# A minibinder for a glycosyltransferase from Acetivibrio thermocellus

The chemical problem at this site on an *Acetivibrio thermocellus* glycosyltransferase was to satisfy two kinds of surface with one small protein. Exposed helices offered hydrophobic patches bordered by charged residues, while a β-strand edge offered backbone hydrogen bonds. The starting 84-residue minibinder met the former with helices and the latter with a C-terminal strand.

Target sequence: MGDIENTFKSFAKCKRDIQIIAVAGKNTALKKRLDSLAASFPMPVKIFGYTDSIPMLMDASDFIVTKPGAMTISEALVKRLPALIISPIPGQEERNEQFLVNSGAAVRIYKNTKIDSVLCQVYDNKLRYKQMKEIAGNLANPDSGRNILSLIEKLVNDNEKGLFKYSFNAF

Starting binder: MRKEEIKALLSTVAFIAYFGQSDDPEYNKRLRSYLKEFISAYKDPSLDDDEKFSRLSGILKDIYDLMREAEKKENVQDIFIKIR

In silico complex, binder last:
Amino acid sequence: MGDIENTFKSFAKCKRDIQIIAVAGKNTALKKRLDSLAASFPMPVKIFGYTDSIPMLMDASDFIVTKPGAMTISEALVKRLPALIISPIPGQEERNEQFLVNSGAAVRIYKNTKIDSVLCQVYDNKLRYKQMKEIAGNLANPDSGRNILSLIEKLVNDNEKGLFKYSFNAF
Amino acid sequence: MRKEEIKALLSTVAFIAYFGQSDDPEYNKRLRSYLKEFISAYKDPSLDDDEKFSRLSGILKDIYDLMREAEKKENVQDIFIKIR
Repeated sequence: MGDIENTFKSFAKCKRDIQIIAVAGKNTALKKRLDSLAASFPMPVKIFGYTDSIPMLMDASDFIVTKPGAMTISEALVKRLPALIISPIPGQEERNEQFLVNSGAAVRIYKNTKIDSVLCQVYDNKLRYKQMKEIAGNLANPDSGRNILSLIEKLVNDNEKGLFKYSFNAF
Repeated sequence: MRKEEIKALLSTVAFIAYFGQSDDPEYNKRLRSYLKEFISAYKDPSLDDDEKFSRLSGILKDIYDLMREAEKKENVQDIFIKIR
């Protein structure tokens, strides 16, 4: 059982008025388990298997709960969609999570996190929520082209595997 | 005109270069190859802003295609929350 399923289970106890959409991808066994769990949930829940409508789901949402993969996070930042980070794969995803959380665009959550408490902290505080969205937009469009090009050149030309050696904000 | 659009392309590619590598060496090799192509086109003094934007946009599309190919293999799973 993956951490996405355990996180999904934790939403059954949510007392807030929310709607949930879960995407299981191509994992048909996971979709069946999520469908079964959702039957007893107290709020509206929709479960997708594979879908190519992720950008539309992002536009319709106030948060995404995701592993901090580069493609998903890049799309969420462009959409100014705050992220609740789960289960980074060791290595690059851990570095992505650390950067996003420290920047203020994301919050790390765990399988035993009470989602009501998280939403109280980062959504009911409307200034905090607005700042998370603004930080996401800024990360998607950083300041200086010269600094950005230098970062790309260093990453391309470095012989070491130090994927986090260059600070995104060091420019 | 095109200078602001080129800046936006640089920003997007820098984000991908920083966050978009993986533990798969073959994927990383392909990504770095596209990034080298991007740098070369950006620095090419023979391209005007329209030509540069066209070339850089094409390379970014190739990078997105690579990333989508890799993510389909990873069986991506997400949860979306709407607060009423």

All structures and outcomes were computed, so every verdict on binding is a prediction rather than a measurement. Each mutant was made from, and compared with, the best design so far, called the incumbent. Swaps always refer to the binder.

## 1. R68V/Q77M

Arg68, in the binder's third helix, lay against target Met71, and loop residue Gln77 touched target Ile4, Ala24 and Leu30. The mutant matched the starting design in silico and was not kept. Val68 still met Met71, while Met77 left Ala24 and reached target Glu5, Phe8 and Leu34. Methionine suited this mostly nonpolar patch, but the pair brought no net gain.

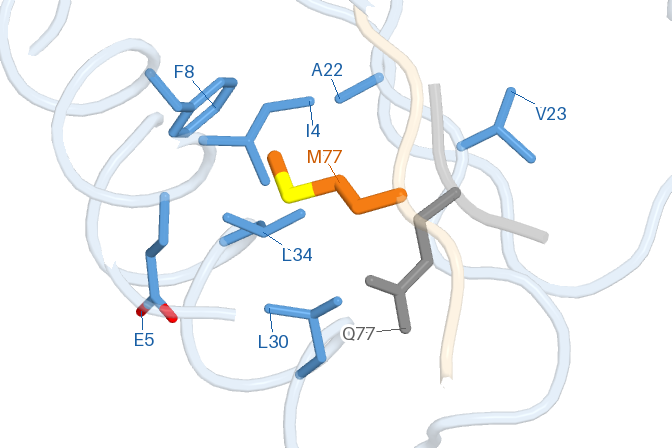
Q77M near target Ile4, Phe8, Leu30 and Leu34, with the old side chain gray, the new one orange and target residues blue. The close-ups each come from a single predicted structure, whose polar contacts are dashed; only those that persist from model to model count as bonds in the text.

## 2. D78S/I79V

On the binder's strand, Asp78 hydrogen-bonded to target Thr66, and Ile79 nestled among target Ile4, Phe8, Phe11 and Val65. In silico the mutant drew level with the incumbent, which stayed. Ser78 lost the Thr66 bond, and Val79 traded Phe8 for target Ala22. Backbone pairing with target Val23 and Val65 survived, which may explain why smaller side chains were tolerated.

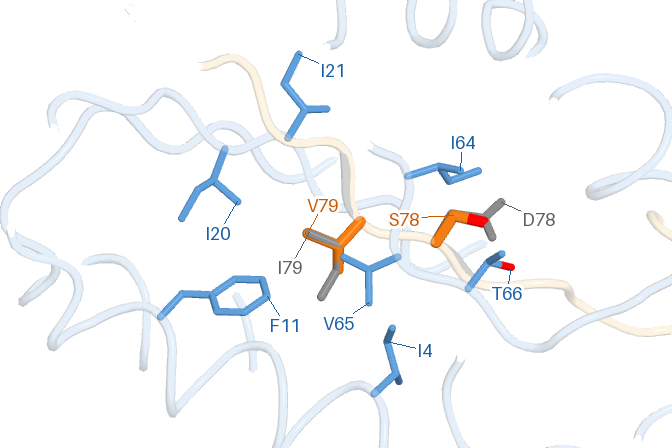
D78S and I79V beside target Ile4, Phe11, Val65 and Thr66.

## 3. L31K/R84N

Leu31, in the binder's second helix, had no stable partner on the target; terminal Arg84 rested against target Asp17 and Gln19. This mutant outperformed the incumbent in silico and replaced it. Asn84 kept the backbone bond to Asp17 and added hydrogen bonds to Asp17 and Gln19, while Lys31 stayed off the interface. A short amide plausibly fitted this polar spot, though neither swap was tested alone.

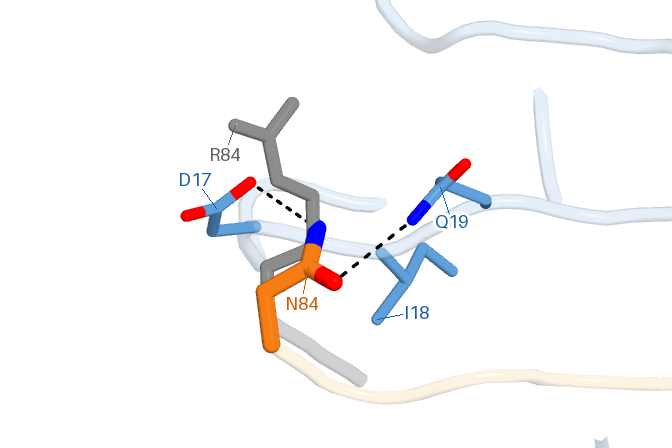
R84N beside target Asp17, Ile18 and Gln19.

## 4. F19W/I81V

Phe19, in the binder's first helix, contacted target Ala70, Asn96 and Phe99, with backbone hydrogen bonds to Gln92 and Asn96. Strand residue Ile81 sat among target Phe11, Ile18, Ile20 and Phe63. The pair underperformed in silico and was dropped. Trp19 reached target Leu100 and Phe168 but lost Phe99 and its hydrogen bonds, while Val81 lost side-chain contact with Ile18 and Phe63. The bulky indole may have displaced the helix, since neighboring binder Tyr18 also changed partners.

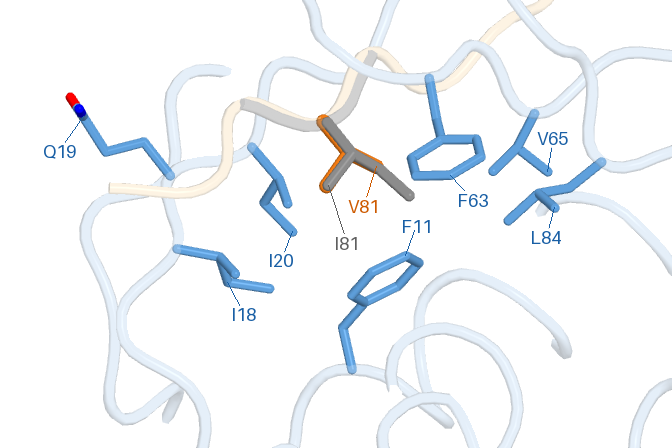
I81V among target Phe11, Ile18, Ile20 and Phe63.

## 5. F15E/Q21L

The binder's Phe15 lay against target Leu77, Leu139, Ala140 and Phe168, and Gln21, in the following loop, touched target Gln92 and Phe164. The incumbent held, as the mutant underperformed in silico. Glu15 touched only target Ser74 and Ala140; Leu21 made a backbone bond to Gln92 but left Phe164. A carboxylate was probably ill suited to that hydrophobic patch, although either swap could have contributed.

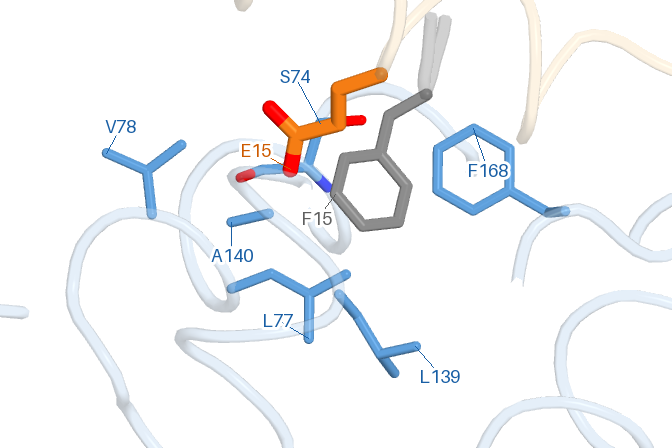
F15E near target Ser74, Leu77, Leu139, Ala140 and Phe168.

## 6. K73E

Lys73, in the loop before the binder's strand, made no lasting target contact. With its charge reversed, the design outperformed the incumbent in silico and took over. Glu73 found no steady partner either, so its contacts did not explain the gain. Elsewhere, binder Phe15 exchanged target Phe168 for Val78 and Phe171, and binder Ile16 gained a backbone bond to target Ser74.

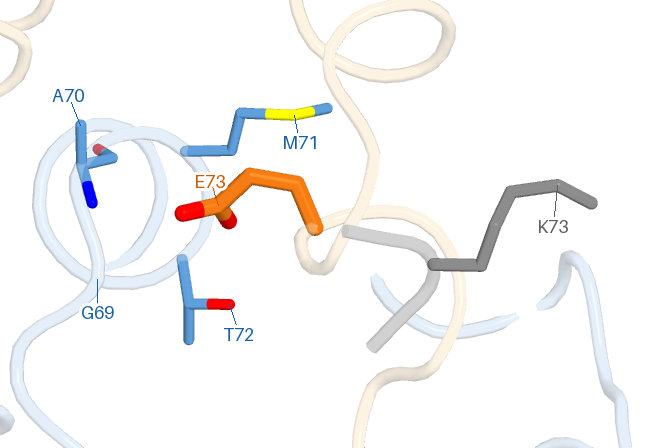
K73E near target Ala70, Met71 and Thr72, with the old binder laid onto the new pose.

## 7. Q21M

The binder's Gln21 still lay between target Gln92 and Phe164. Methionine there underperformed by a wide margin in silico and was discarded. Met21 retained only Phe164, and binder Phe15 lost target Val78 and Phe171. As a lone swap, this suggested that a polar amide helped seat the loop and the preceding helix in a way a similarly sized nonpolar chain could not.

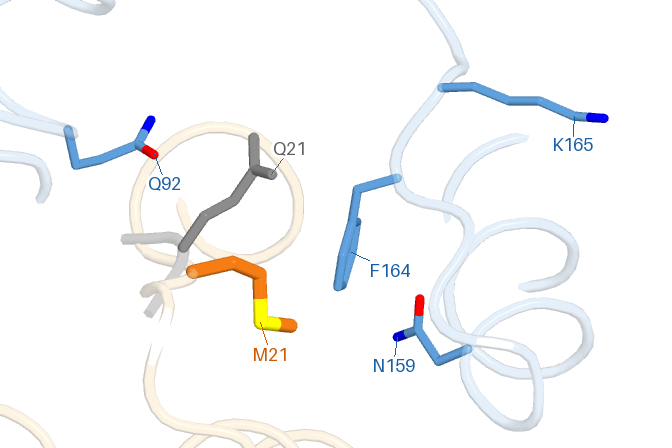
Q21M near target Gln92, Asn159, Phe164 and Lys165.

## 8. L10A/Y18F

In the binder's first helix, Leu10 touched target Ile148 and Ile152, and Tyr18 touched target Phe99, Leu155, Ala170 and Phe171. In silico, the mutant underperformed and was set aside. Ala10 kept only Ile148. Phe18 traded Ala170 and Phe171 for target Tyr166 and Phe168, and made a backbone bond to target Gln92. Thinner packing and a shifted ring were possible costs, but the contacts singled out neither.

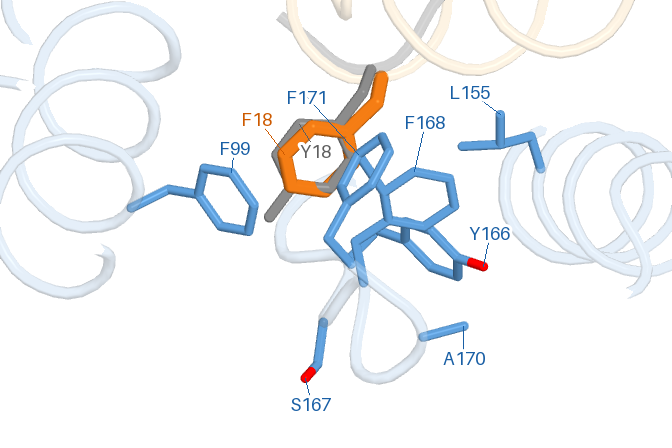
Y18F among target Phe99, Leu155, Tyr166, Phe168 and Phe171.

## 9. F19Y/V76S

Binder Phe19 now filled a pocket formed by target Ala70, Ile73, Leu77, Asn96, Phe99 and Leu100. Loop residue Val76 paired its backbone with target Gly25. The mutant underperformed heavily in silico, leaving the incumbent in place. Tyr19 hydrogen-bonded to the backbone of target Pro68 but lost Leu77 and the bond to Asn96; Ser76 merely grazed the target. The pocket may have resisted anything larger than phenylalanine, though losing the Gly25 pairing could also have mattered.

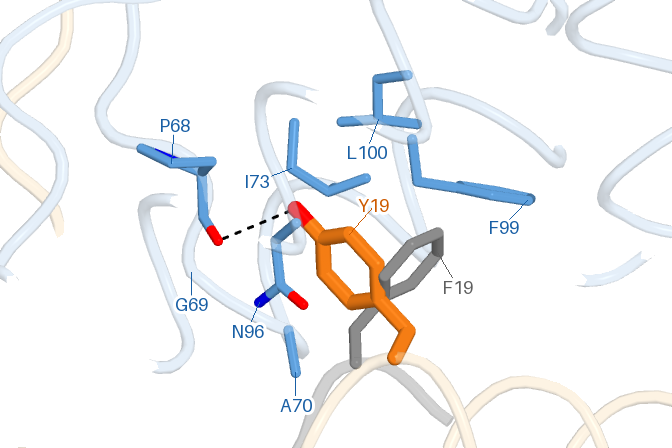
F19Y among target Pro68, Ala70, Ile73, Asn96 and Phe99.

## 10. A14V/I81L

Ala14, in the binder's first helix, faced target Ile152, and Ile81 contacted target Phe11, Ile20 and Phe63. The result underperformed sharply in silico and was rejected. Val14 added target Ile148, Leu151 and Phe168, and Leu81 added target Val65, yet binder Phe15, Ile16 and Phe19 each lost contacts. Valine may have wedged the helix outward, and leucine generally favors strands less than isoleucine; the two effects were not separated.

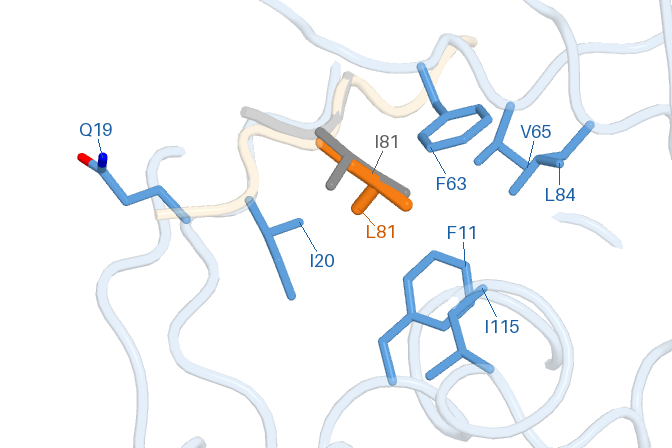
I81L among target Phe11, Ile20, Phe63 and Val65.

## 11. Q21Y/K82F

Binder Gln21 touched target Gln92 and Phe164, while strand residue Lys82 formed a salt bridge with target Asp62. The incumbent survived a mutant that greatly underperformed in silico. Tyr21 left Gln92 for target Asn159. Phe82 lay against target Gln19, Ile21, Ala60 and Ser61, without the salt bridge. Losing either the amide or the charge pair could have been responsible.

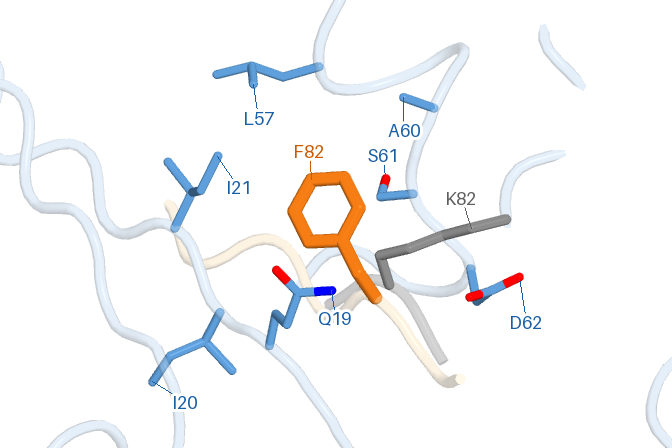
K82F beside target Gln19, Ile21, Ala60, Ser61 and Asp62.

## 12. R32Q/K43L

In the binder's second helix, Arg32 hydrogen-bonded to target Asn159 and touched Val156 and Glu160. Lys43 lay along target Leu149 and formed a salt bridge with Glu153. Together the swaps underperformed severely in silico and were abandoned. Neither Gln32 nor Leu43 held on to the target. Long, positive side chains probably suited this helix face, covering its nonpolar residues while reaching its acidic ones.

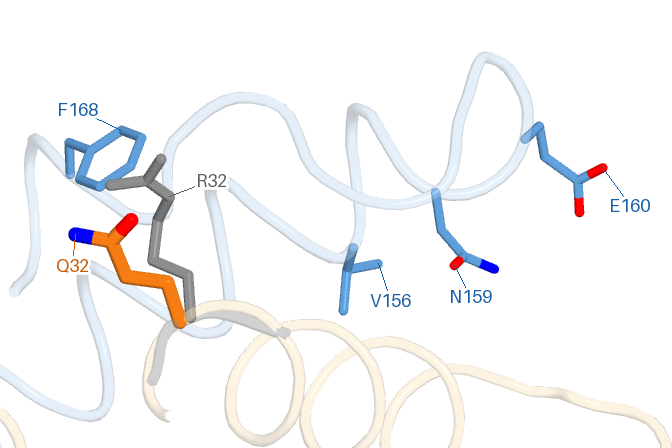
R32Q near target Val156, Asn159 and Glu160.

## 13. L10A/T12L

Binder Leu10 contacted target Ile148 and Ile152, while nearby Thr12 only brushed target Ser74 and Val78. Outperforming the incumbent in silico, this mutant succeeded it. Leu12 settled against target Ser74, Glu75 and Val78. Ala10 again kept only Ile148, and binder Phe38 gained target Ile152. Leucine's longer nonpolar reach was a likely benefit, although no mutant isolated it.

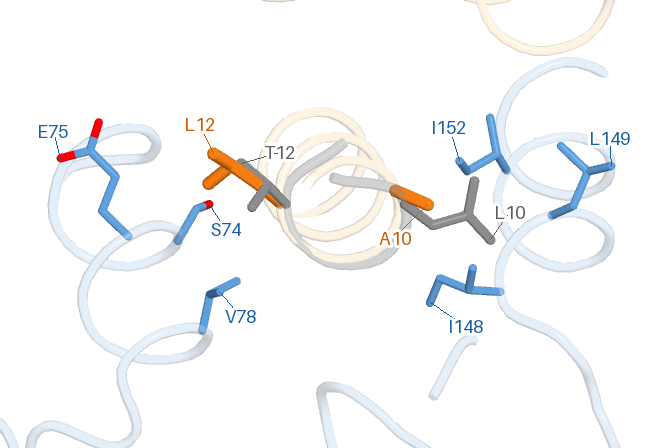
L10A and T12L near target Ser74, Glu75, Val78, Ile148 and Ile152.

## 14. Y18F/F80I

Binder Tyr18 touched target Phe99, Leu155 and Phe171; strand residue Phe80 spread across target Val23, Ile54, Leu57, Met58, Ser61 and Ile64. The mutant tied in silico and was not adopted. Phe18 left Phe171 for target Lys165 through Phe168. Ile80 kept only Leu57, Ile64 and its backbone pairing with target Ile21. That pairing may have mattered more than the ring, unless the swaps offset each other.

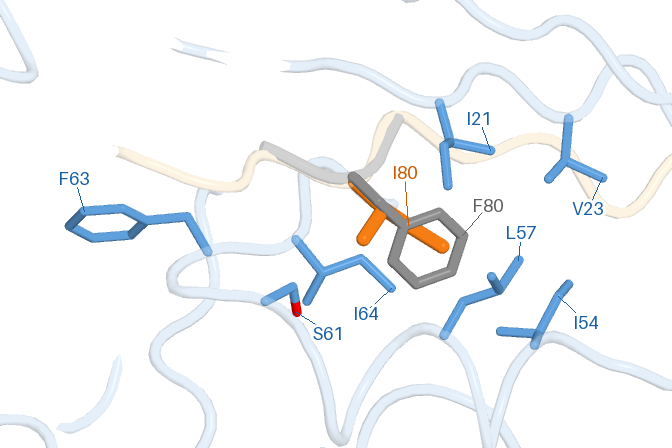
F80I near target Val23, Ile54, Leu57 and Ile64.

## 15. S40A/I81V

Ser40, in the binder's second helix, had no regular target contact, and Ile81 touched target Phe11, Ile18, Ile20 and Phe63. Performance in silico was essentially unchanged, so the incumbent remained. Ala40 stayed clear of the target, while Val81 kept Phe11, Ile20 and its backbone bonds. Valine seemed adequate here, pointing toward Trp19 as the likelier problem in mutant 4.

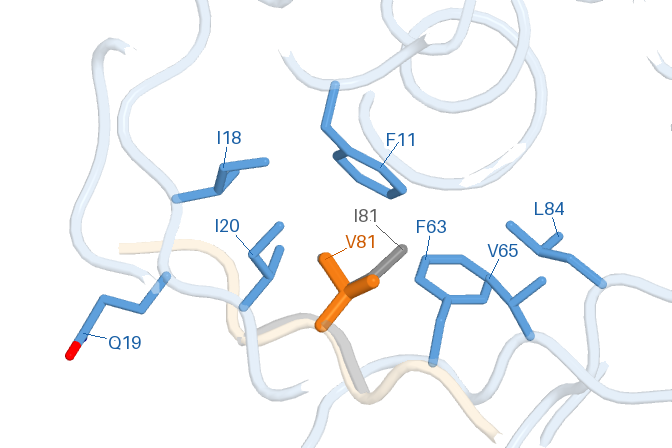
I81V beside target Phe11, Ile18, Ile20 and Phe63.

## 16. Y64K/I81V

Tyr64, in the binder's third helix, leaned on target Met71 and hydrogen-bonded to Glu75; Ile81 occupied the same hydrophobic pocket as before. The mutant kept pace with the incumbent in silico without displacing it. Lys64 retained Met71 but lost the Glu75 bond, which was apparently dispensable. Val81 again held target Phe11 and Ile20.

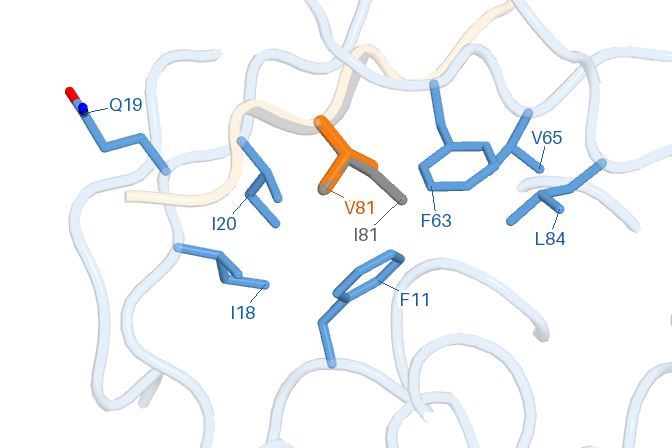
I81V within reach of target Phe11, Ile20, Phe63 and Val65.

## The final design and what the target wants

Mutant 13 was the best overall, carrying L10A/T12L/L31K/K73E/R84N. It far outperformed the starting design in silico, with a confidently predicted interface.

Final binder: MRKEEIKALASLVAFIAYFGQSDDPEYNKRKRSYLKEFISAYKDPSLDDDEKFSRLSGILKDIYDLMREAEKEENVQDIFIKIN

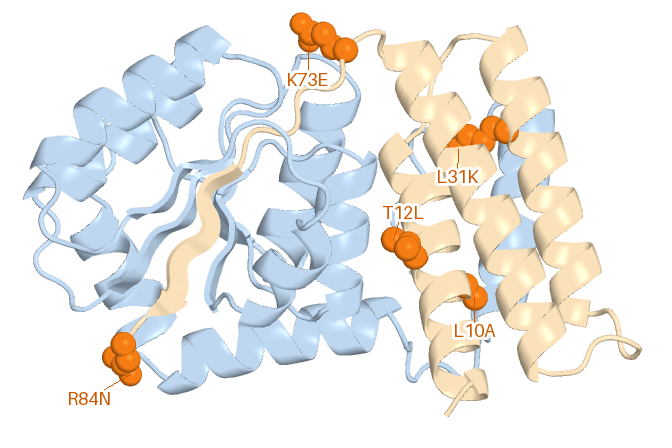
The final complex, with the target pale blue, the binder pale orange and side chains that differ from the start as orange spheres.

The predictions favored a nonpolar first binder helix: Leu12 against target Val78, a small Ala14 against target Ile152, and Phe15 and Phe19 on the hydrophobic surfaces around target Leu77, Leu139 and Phe99. They also favored polar anchors, namely binder Gln21 beside target Gln92 and Phe164, and long, positive Arg32 and Lys43 near target Glu160 and Glu153.

Along the binder's strand, they favored continuous backbone pairing and hydrophobic residues at 79 to 81, where smaller β-branched side chains were tolerated. Lys82 faced target Asp62, and Asn84 capped the strand. Binder Glu73 helped for reasons the contacts left unclear.

The clearest thing to avoid was replacing binder Gln21. On the weaker evidence of paired swaps, the predictions also disfavored a charge at binder position 15, extra bulk at 14 or 19, serine at 76, leucine at 81, and removing the positive charges at 32, 43 or 82.